# Fitting a nanobody to the helix and strand of GpW

This site on GpW, a protein from Gammaproteobacteria, poses a mixed chemical problem. A helix lies beside a strand, with hydrophobic side chains set among acidic and basic ones, so a binder must cover greasy surface while satisfying the polar groups around it. The structures and binding effects described here are computed predictions, not experimental findings.

Target sequence: MPIYSTDDNLAIVQQAITDLVQGKRKVRVEYTNPQGGRTAMQYTEVSLAELRALERQMISDLKVVPLMQSVDVEVIF

Starting nanobody: QVQLVESGGGLVQPGGSLRLSCAASGFTFSDYRMTWVRQAPGKGPEWIAVIAPGGSKLRTDSTKGRFTISRDNAKNTLYLQMTSLKPEDTALYYCAKPETKYYPGSYGYRGPGTQVTVSS

Predicted structure:
């Protein structure tokens, strides 16, 4: 079951990163998907690289809209 | 104005169960992630769980899976189902709302809390 790029899931990923950086030993996450399925993950401090990659992917995916393509062109300038 | 009112606390024996409720008003509840926090006497606050508008959840390991956060957006209500309660769960439990709805920020709004006491 994939982890979908949604505002909900991005916020949860960001919260997980924050908690682990602040010293929580482990966090448990349930992601939802638009069709009603759920993906459960358990993260520890060694998961931080994976979580930051997931965060980056979700930010990128959420910016992919017709208007976002115009913004990407502006950034290249 | 934002109001959060918790209920469902009380005195319970070890091994018991409680369901806490947080009634929300003064904002569009379904737009915001919400959290449960507990504070035992003489201790700092401890967040327990977060639930996003669409149901994605994150919880701390400290409760060992005994507590489940949920929400009913149609009733503007947040829940915490507590099972297998232990004396160390004794605390004031309150819900909290962040100031912004899109990214993590300070949780500037909280209710007065509901007391949970686990004792023989």
């Amino acid at each position: 079951m994939p982890i979908y790029s949604t505002d909900d899931n991005l916020a949860i990923v960001q919260q997980a990163i924050t908690d682990l950086v602040q010293g929580k030993r482990k966090v448990r996450v349930e992601y939802t998907n638009p069709q009603g399925g759920r993906t459960a993950m358990q993260y520890t401090e060694v998961s931080l690289a994976e979580l930051r990659a997931l965060e980056r992917q979700m930010i990128s995916d959420l910016k992919v809209v017709p208007l976002m393509q115009s913004v990407d062109v502006e950034v290249i300038f | 104005q934002v109001q959060l009112v918790e209920s469902g606390g009380g005195l319970v024996q070890p091994g018991g169960s409680l369901r806490l409720s947080c009634a929300a008003s003064g904002f569009t509840f379904s737009d915001y992630r919400m959290t449960w926090v507990r504070q035992a006497p003489g201790k700092g606050p401890e967040w327990i769980a977060v639930i996003a508008p669409g149901g994605s959840k994150l919880r701390t390991d400290s409760t060992k899976g005994r507590f489940t956060i949920s929400r009913d957006n149609a009733k503007n209500t947040l829940y915490l189902q507590m099972t297998s309660l232990k004396p160390e769960d004794t605390a004031l439990y309150y819900c909290a709302k962040p100031e912004t709805k899109y990214y993590p920020g300070s949780y500037g709004y909280r209710g007065p809390g509901t007391q949970v006491t686990v004792s023989s």

Numbering is sequential along each chain, with no antibody scheme applied. At the start, CDR2 supplies most of the interface. Binder Lys57 and Arg59 pair backbone to backbone with target Glu30 and Arg28, while binder Leu58 rests against both helix and strand. Each step makes one mutation in the parent, the best design so far.

## 1. Valine 50 to tryptophan

Binder Val50, in CDR2, only grazes Ile12 and Gln15 on the target helix. The tryptophan variant, modelled with the target, is seemingly a much weaker binder than the parent and is discarded. No reliable complex emerges, probably because the indole needs more room than the helix leaves.

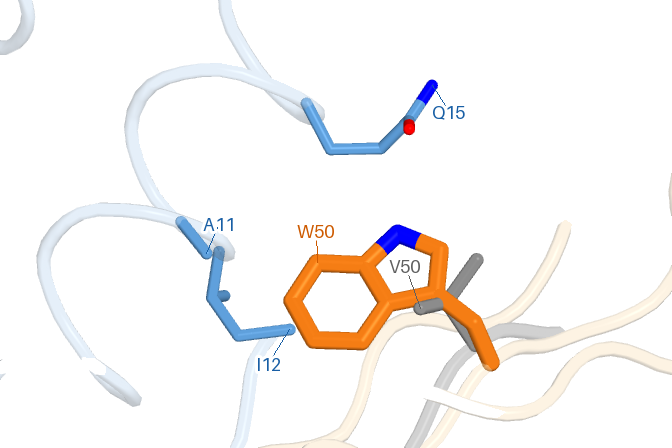
Valine 50 (gray) to tryptophan (orange), overlaid on the parent's pose, with target Ala11, Ile12 and Gln15 (blue). Here and below, any dashes link polar atoms that lie close in one sampled model; the description keeps to bonds found in a majority of the models.

## 2. Alanine 52 to phenylalanine

The methyl group of binder Ala52, in CDR2, sits against target Asp8. With phenylalanine here, the nanobody ranks far below the parent in predicted binding, so alanine stays. The variant cannot be placed with confidence; a ring at such close quarters would plausibly push the loop off the helix.

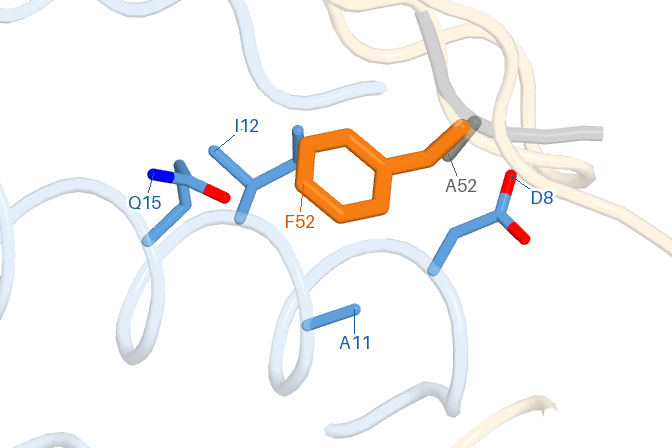
Alanine 52 to phenylalanine, overlaid on the parent's pose, with target Asp8, Ala11, Ile12 and Gln15.

## 3. Alanine 52 to valine

Valine adds two methyl groups to the same side chain facing target Asp8. Predicted binding deteriorates sharply against the parent, and the mutation is dropped. Again there is no dependable docking, which suggests that even modest branching exceeds the available space.

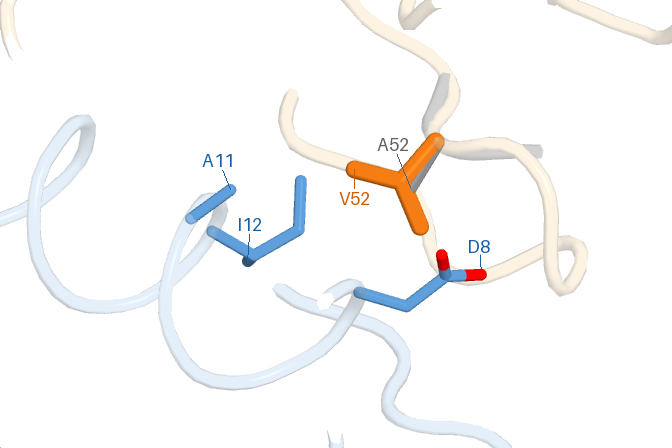
Alanine 52 to valine, overlaid on the parent's pose, with target Asp8, Ala11 and Ile12.

## 4. Tyrosine 103 to asparagine

In CDR3, binder Tyr103 leans on Gln14 of the target helix. The asparagine variant brings no clear gain or loss in computed binding, and tyrosine is retained. Asparagine hydrogen-bonds to that glutamine through backbone and side chain, while binder Ser56 picks up contacts with target Asp8. The new interactions may roughly repay the lost aromatic packing.

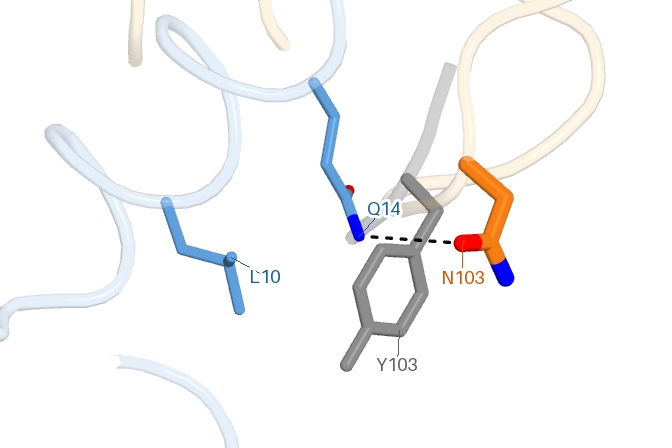
Tyrosine 103 to asparagine, with target Leu10 and Gln14.

## 5. Glycine 54 to lysine

Binder Gly54, in CDR2, makes a backbone hydrogen bond to target Asp8. With lysine in place, the modelled nanobody appears to outbind the parent, and it becomes the new parent.

Lys54 keeps the bond and adds packing against target Asp8. Binder Ser56 also gains a backbone hydrogen bond to that aspartate and settles against it and target Ile12. The loop seems better seated, and a positive charge may suit this acidic spot, although no salt bridge is seen.

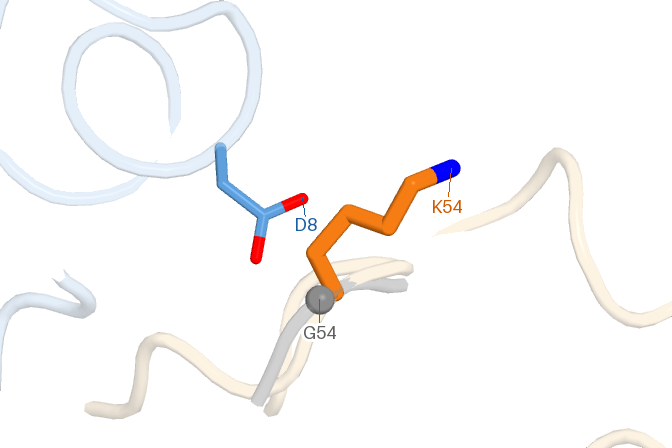
Glycine 54 to lysine, with target Asp8.

## 6. Proline 53 to glutamine

Binder Pro53, in the same loop, makes only glancing contact with target Asp8. Modelled in the complex, the glutamine variant seems a weaker binder than the parent and is set aside. It does gain a backbone hydrogen bond to the aspartate, but proline's ring may be worth more as a restraint on loop shape.

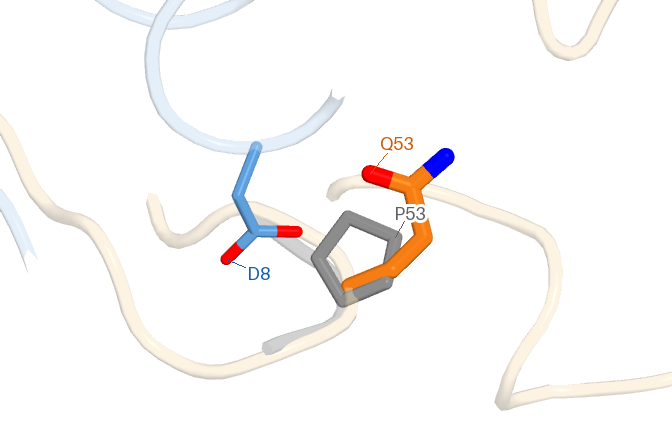
Proline 53 to glutamine, with target Asp8.

## 7. Glutamate 99 to alanine

Binder Glu99, in CDR3, has no persistent contact with the target. With alanine here, the nanobody is expected to rank far below the parent as a binder, so glutamate remains. No convincing complex is found, and the interface contacts do not explain why. Perhaps the glutamate supports the nanobody's own loop structure.

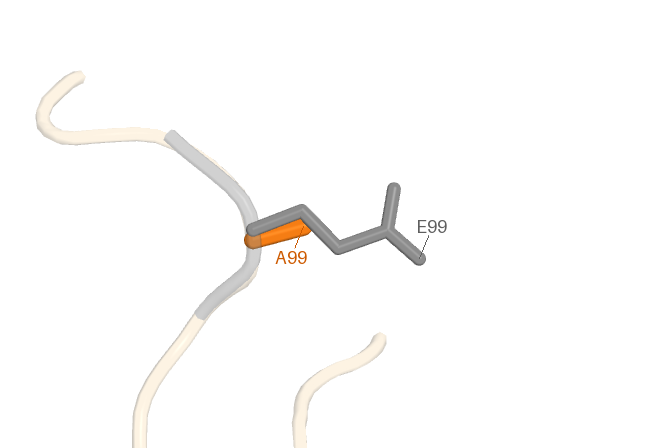
Glutamate 99 to alanine, overlaid on the parent's pose, with no target residue near enough to draw.

## 8. Glycine 55 to glutamate

The backbone of binder Gly55, in CDR2, hydrogen-bonds to target Asp8 and Arg38. Computed binding falls steeply relative to the parent, and glycine is kept. The variant has no well-defined binding position. A carboxylate near target Asp8 could be repelled, or the loop may need a backbone geometry that only glycine adopts easily.

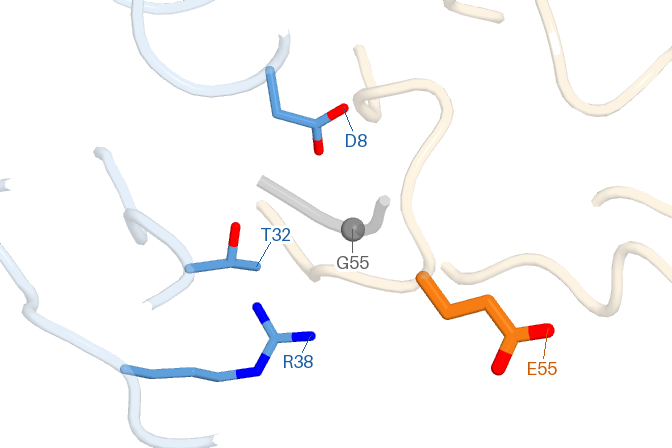
Glycine 55 to glutamate, overlaid on the parent's pose, with target Asp8, Thr32 and Arg38.

## 9. Lysine 57 to histidine

Binder Lys57, in CDR2, pairs with the backbone of target Glu30 and lies against that residue. The histidine variant is one to drop, as it is predicted to bind worse than the parent.

Histidine preserves both contacts and adds a hydrogen bond to the glutamate. In the binder's framework, Trp47 loses its packing against target Asp19, and Lys64 comes near the like charge of target Arg25. A mostly neutral imidazole probably complements the glutamate less well than lysine does.

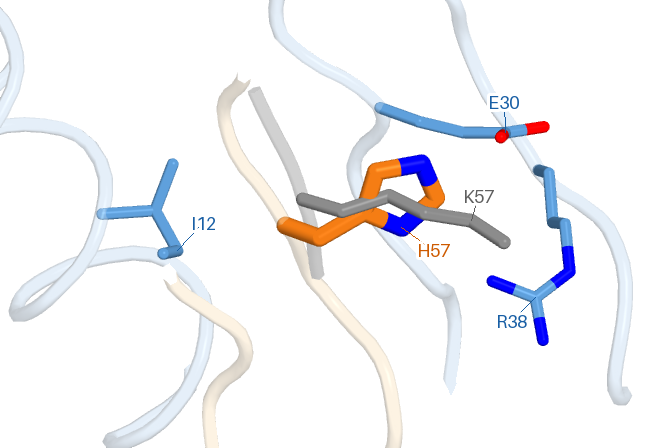
Lysine 57 to histidine, with target Ile12, Glu30 and Arg38.

## 10. Lysine 57 to arginine

The same lysine, lying along target Glu30, now becomes a longer residue ending in a guanidinium group. With arginine in place, the nanobody is predicted to outbind the parent, and the mutation is carried forward alongside Lys54.

Arg57 retains the pairing and packing and forms a salt bridge with target Glu30, which apparently outweighs its closeness to positive target Arg38. Binder Asp61 gains a backbone-to-backbone hydrogen bond with target Lys26. Binder Trp47 again loses its packing against target Asp19, so that loss alone is unlikely to explain the histidine result.

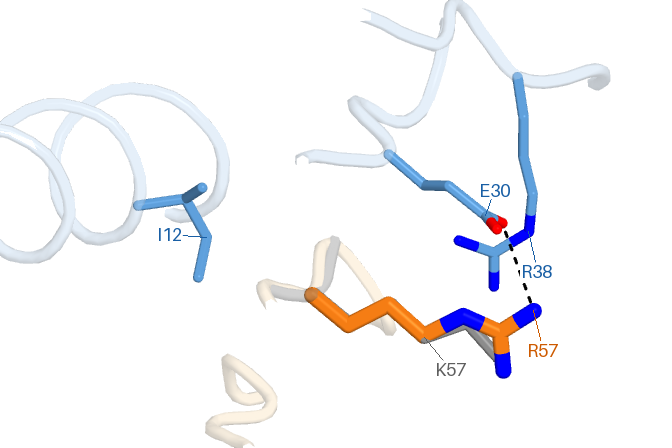
Lysine 57 to arginine, with target Ile12, Glu30 and Arg38.

## 11. Serine 56 to tyrosine

Binder Ser56, in CDR2, hydrogen-bonds to target Asp8, Asn9 and Thr32 while nestling against target Asp8 and Ile12. The modelled tyrosine variant looks a far weaker binder than the parent and is rejected. It yields no trustworthy complex. Tyrosine keeps a hydroxyl, but its ring presumably crowds the site and carries that group beyond serine's partners.

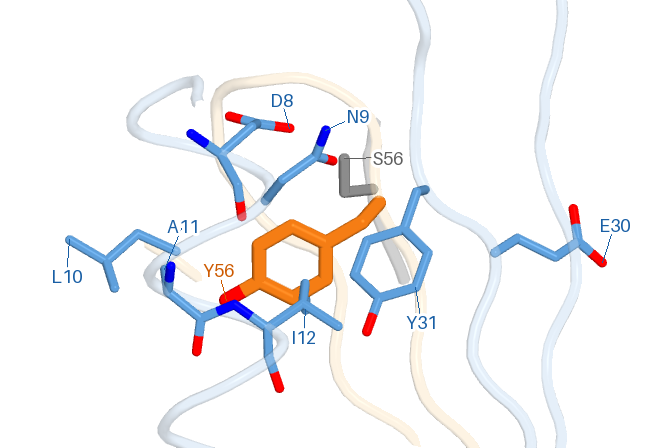
Serine 56 to tyrosine, overlaid on the parent's pose, with target residues including Asp8, Asn9, Ile12 and Glu30.

## 12. Glycine 55 to alanine

This mutation adds a methyl group where the binder's backbone meets target Asp8 and Arg38. With alanine, predicted binding ranks far below the parent's, and glycine stays. Placement on the target is uncertain, as it is with glutamate. Since a small neutral side chain also fails, crowding or backbone geometry is a likelier cause than charge alone.

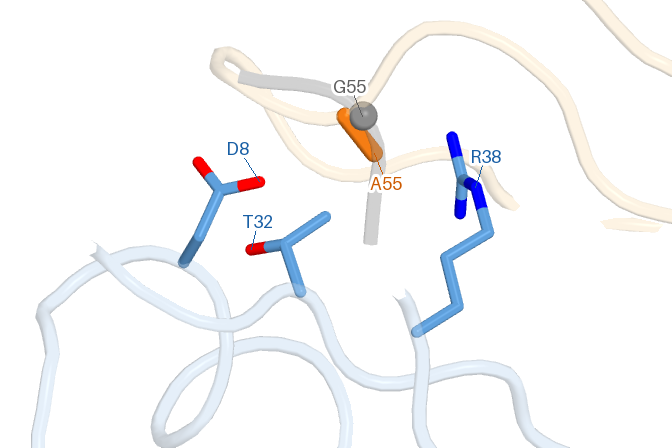
Glycine 55 to alanine, overlaid on the parent's pose, with target Asp8, Thr32 and Arg38.

## 13. Alanine 52 to serine

In the current parent, binder Ala52 touches both target Asp8 and Ile12. With serine, computed binding deteriorates greatly, so the parent stands.

Serine keeps that packing and hydrogen-bonds to target Asp8, and binder Asp61 gains a salt bridge with target Arg28. However, binder Ser56 loses its backbone bond and packing with target Asp8. The added hydroxyl may disturb the loop's fit; together with valine and phenylalanine, it points to a space suited to a methyl group.

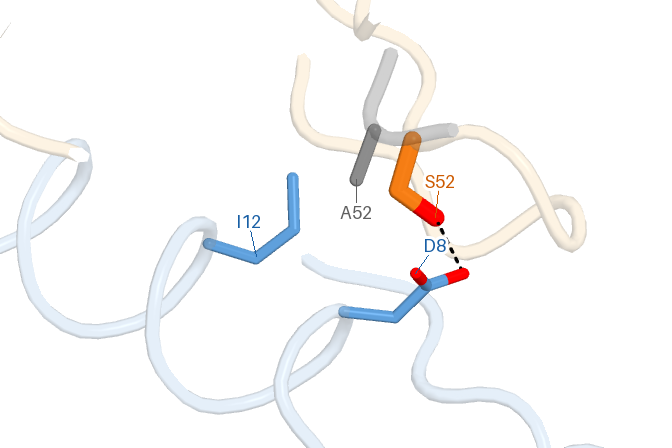
Alanine 52 to serine, with target Asp8 and Ile12.

## 14. Arginine 59 to lysine

Binder Arg59, in CDR2, pairs with the backbone of target Arg28 and rests against it despite their shared charge. The lysine variant offers neither clear gain nor loss in predicted binding, and arginine is kept. Pairing and packing persist while the close approach of like charges disappears, suggesting that this repulsion costs little.

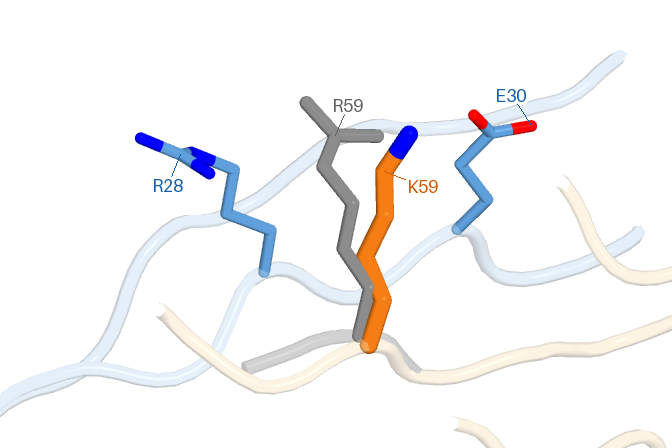
Arginine 59 to lysine, with target Arg28 and Glu30.

## 15. Lysine 54 to threonine

Binder Lys54 holds target Asp8 through packing and a backbone hydrogen bond. With threonine in place, the modelled nanobody appears to underperform the parent, so lysine remains.

Threonine adds hydrogen bonds to target Asp8 and Thr32, and binder Pro53 and Tyr103 gain packing along the helix. Yet binder Gly55 and Ser56 lose their backbone bonds to target Asp8, and binder Val50 loses its packing against target Gln15. The disturbed network, perhaps with the lost charge, seems to cost more than the new contacts return.

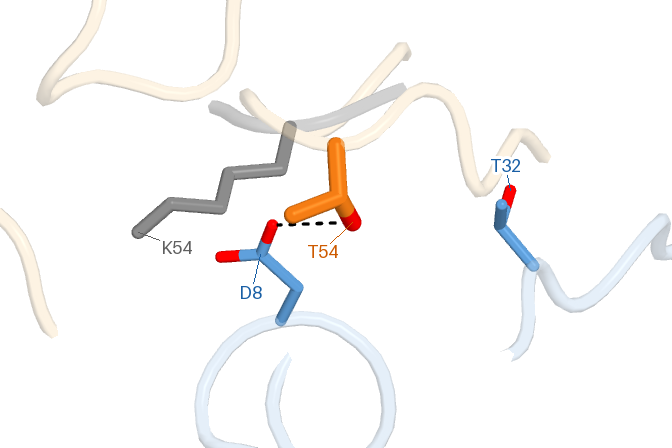
Lysine 54 to threonine, with target Asp8 and Thr32.

## 16. Lysine 54 to aspartate

This mutation shortens the binder side chain that lies against target Asp8 and reverses its charge. The aspartate variant, modelled with the target, is seemingly a much weaker binder than the parent and is not kept. No credible docking results. Repulsion between carboxylates would fit the order seen here, with lysine ahead of threonine and aspartate far behind.

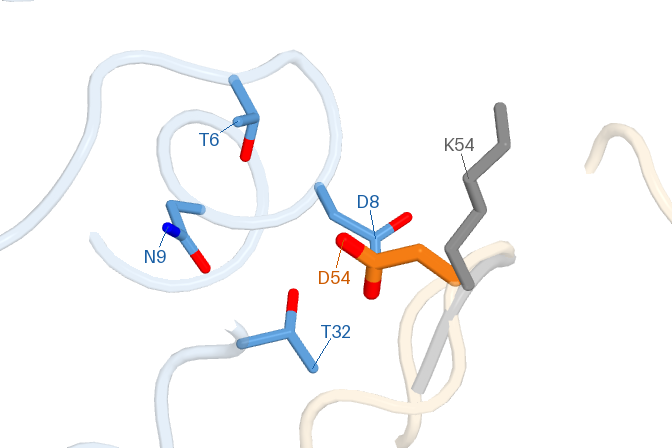
Lysine 54 to aspartate, overlaid on the parent's pose, with target Thr6, Asp8, Asn9 and Thr32.

## What this target asks of a binder

The best design comes from step 10 and carries glycine 54 to lysine and lysine 57 to arginine. It is predicted to bind far better than the starting nanobody, with a confidently modelled interface.

Final nanobody: QVQLVESGGGLVQPGGSLRLSCAASGFTFSDYRMTWVRQAPGKGPEWIAVIAPKGSRLRTDSTKGRFTISRDNAKNTLYLQMTSLKPEDTALYYCAKPETKYYPGSYGYRGPGTQVTVSS

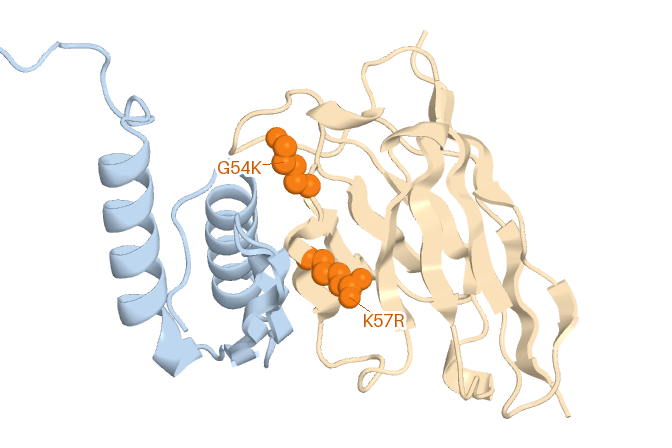
The final complex, with the target pale blue, the binder pale orange, and binder Lys54 and Arg57 as orange spheres.

The predictions favor a CDR2 that wraps closely around target Asp8 and then runs along the target strand. Positive side chains are preferred beside the acids: lysine at binder position 54 near target Asp8, and arginine at 57 to reach target Glu30. Between and around them, the preferred binder residues are compact: alanine at 52, proline at 53, glycine at 55 and serine at 56.

Binder Leu58 supplies the hydrophobic center, against target Ile12, Gln15, Ala16, Val27 and Val29, though no mutation tests it. There is some freedom at binder position 59, where lysine preserves the backbone pairing, and at 103, where asparagine does about as well as tyrosine.

On the binder, the predictions argue against tryptophan at 50, enlarging 52, 55 or 56, an acid at 54, histidine at 57, and trimming Glu99 merely because it lacks a steady target contact. Above all, they favor preserving the loop's backbone hydrogen bonds to target Asp8 over adding side-chain bonds at their expense.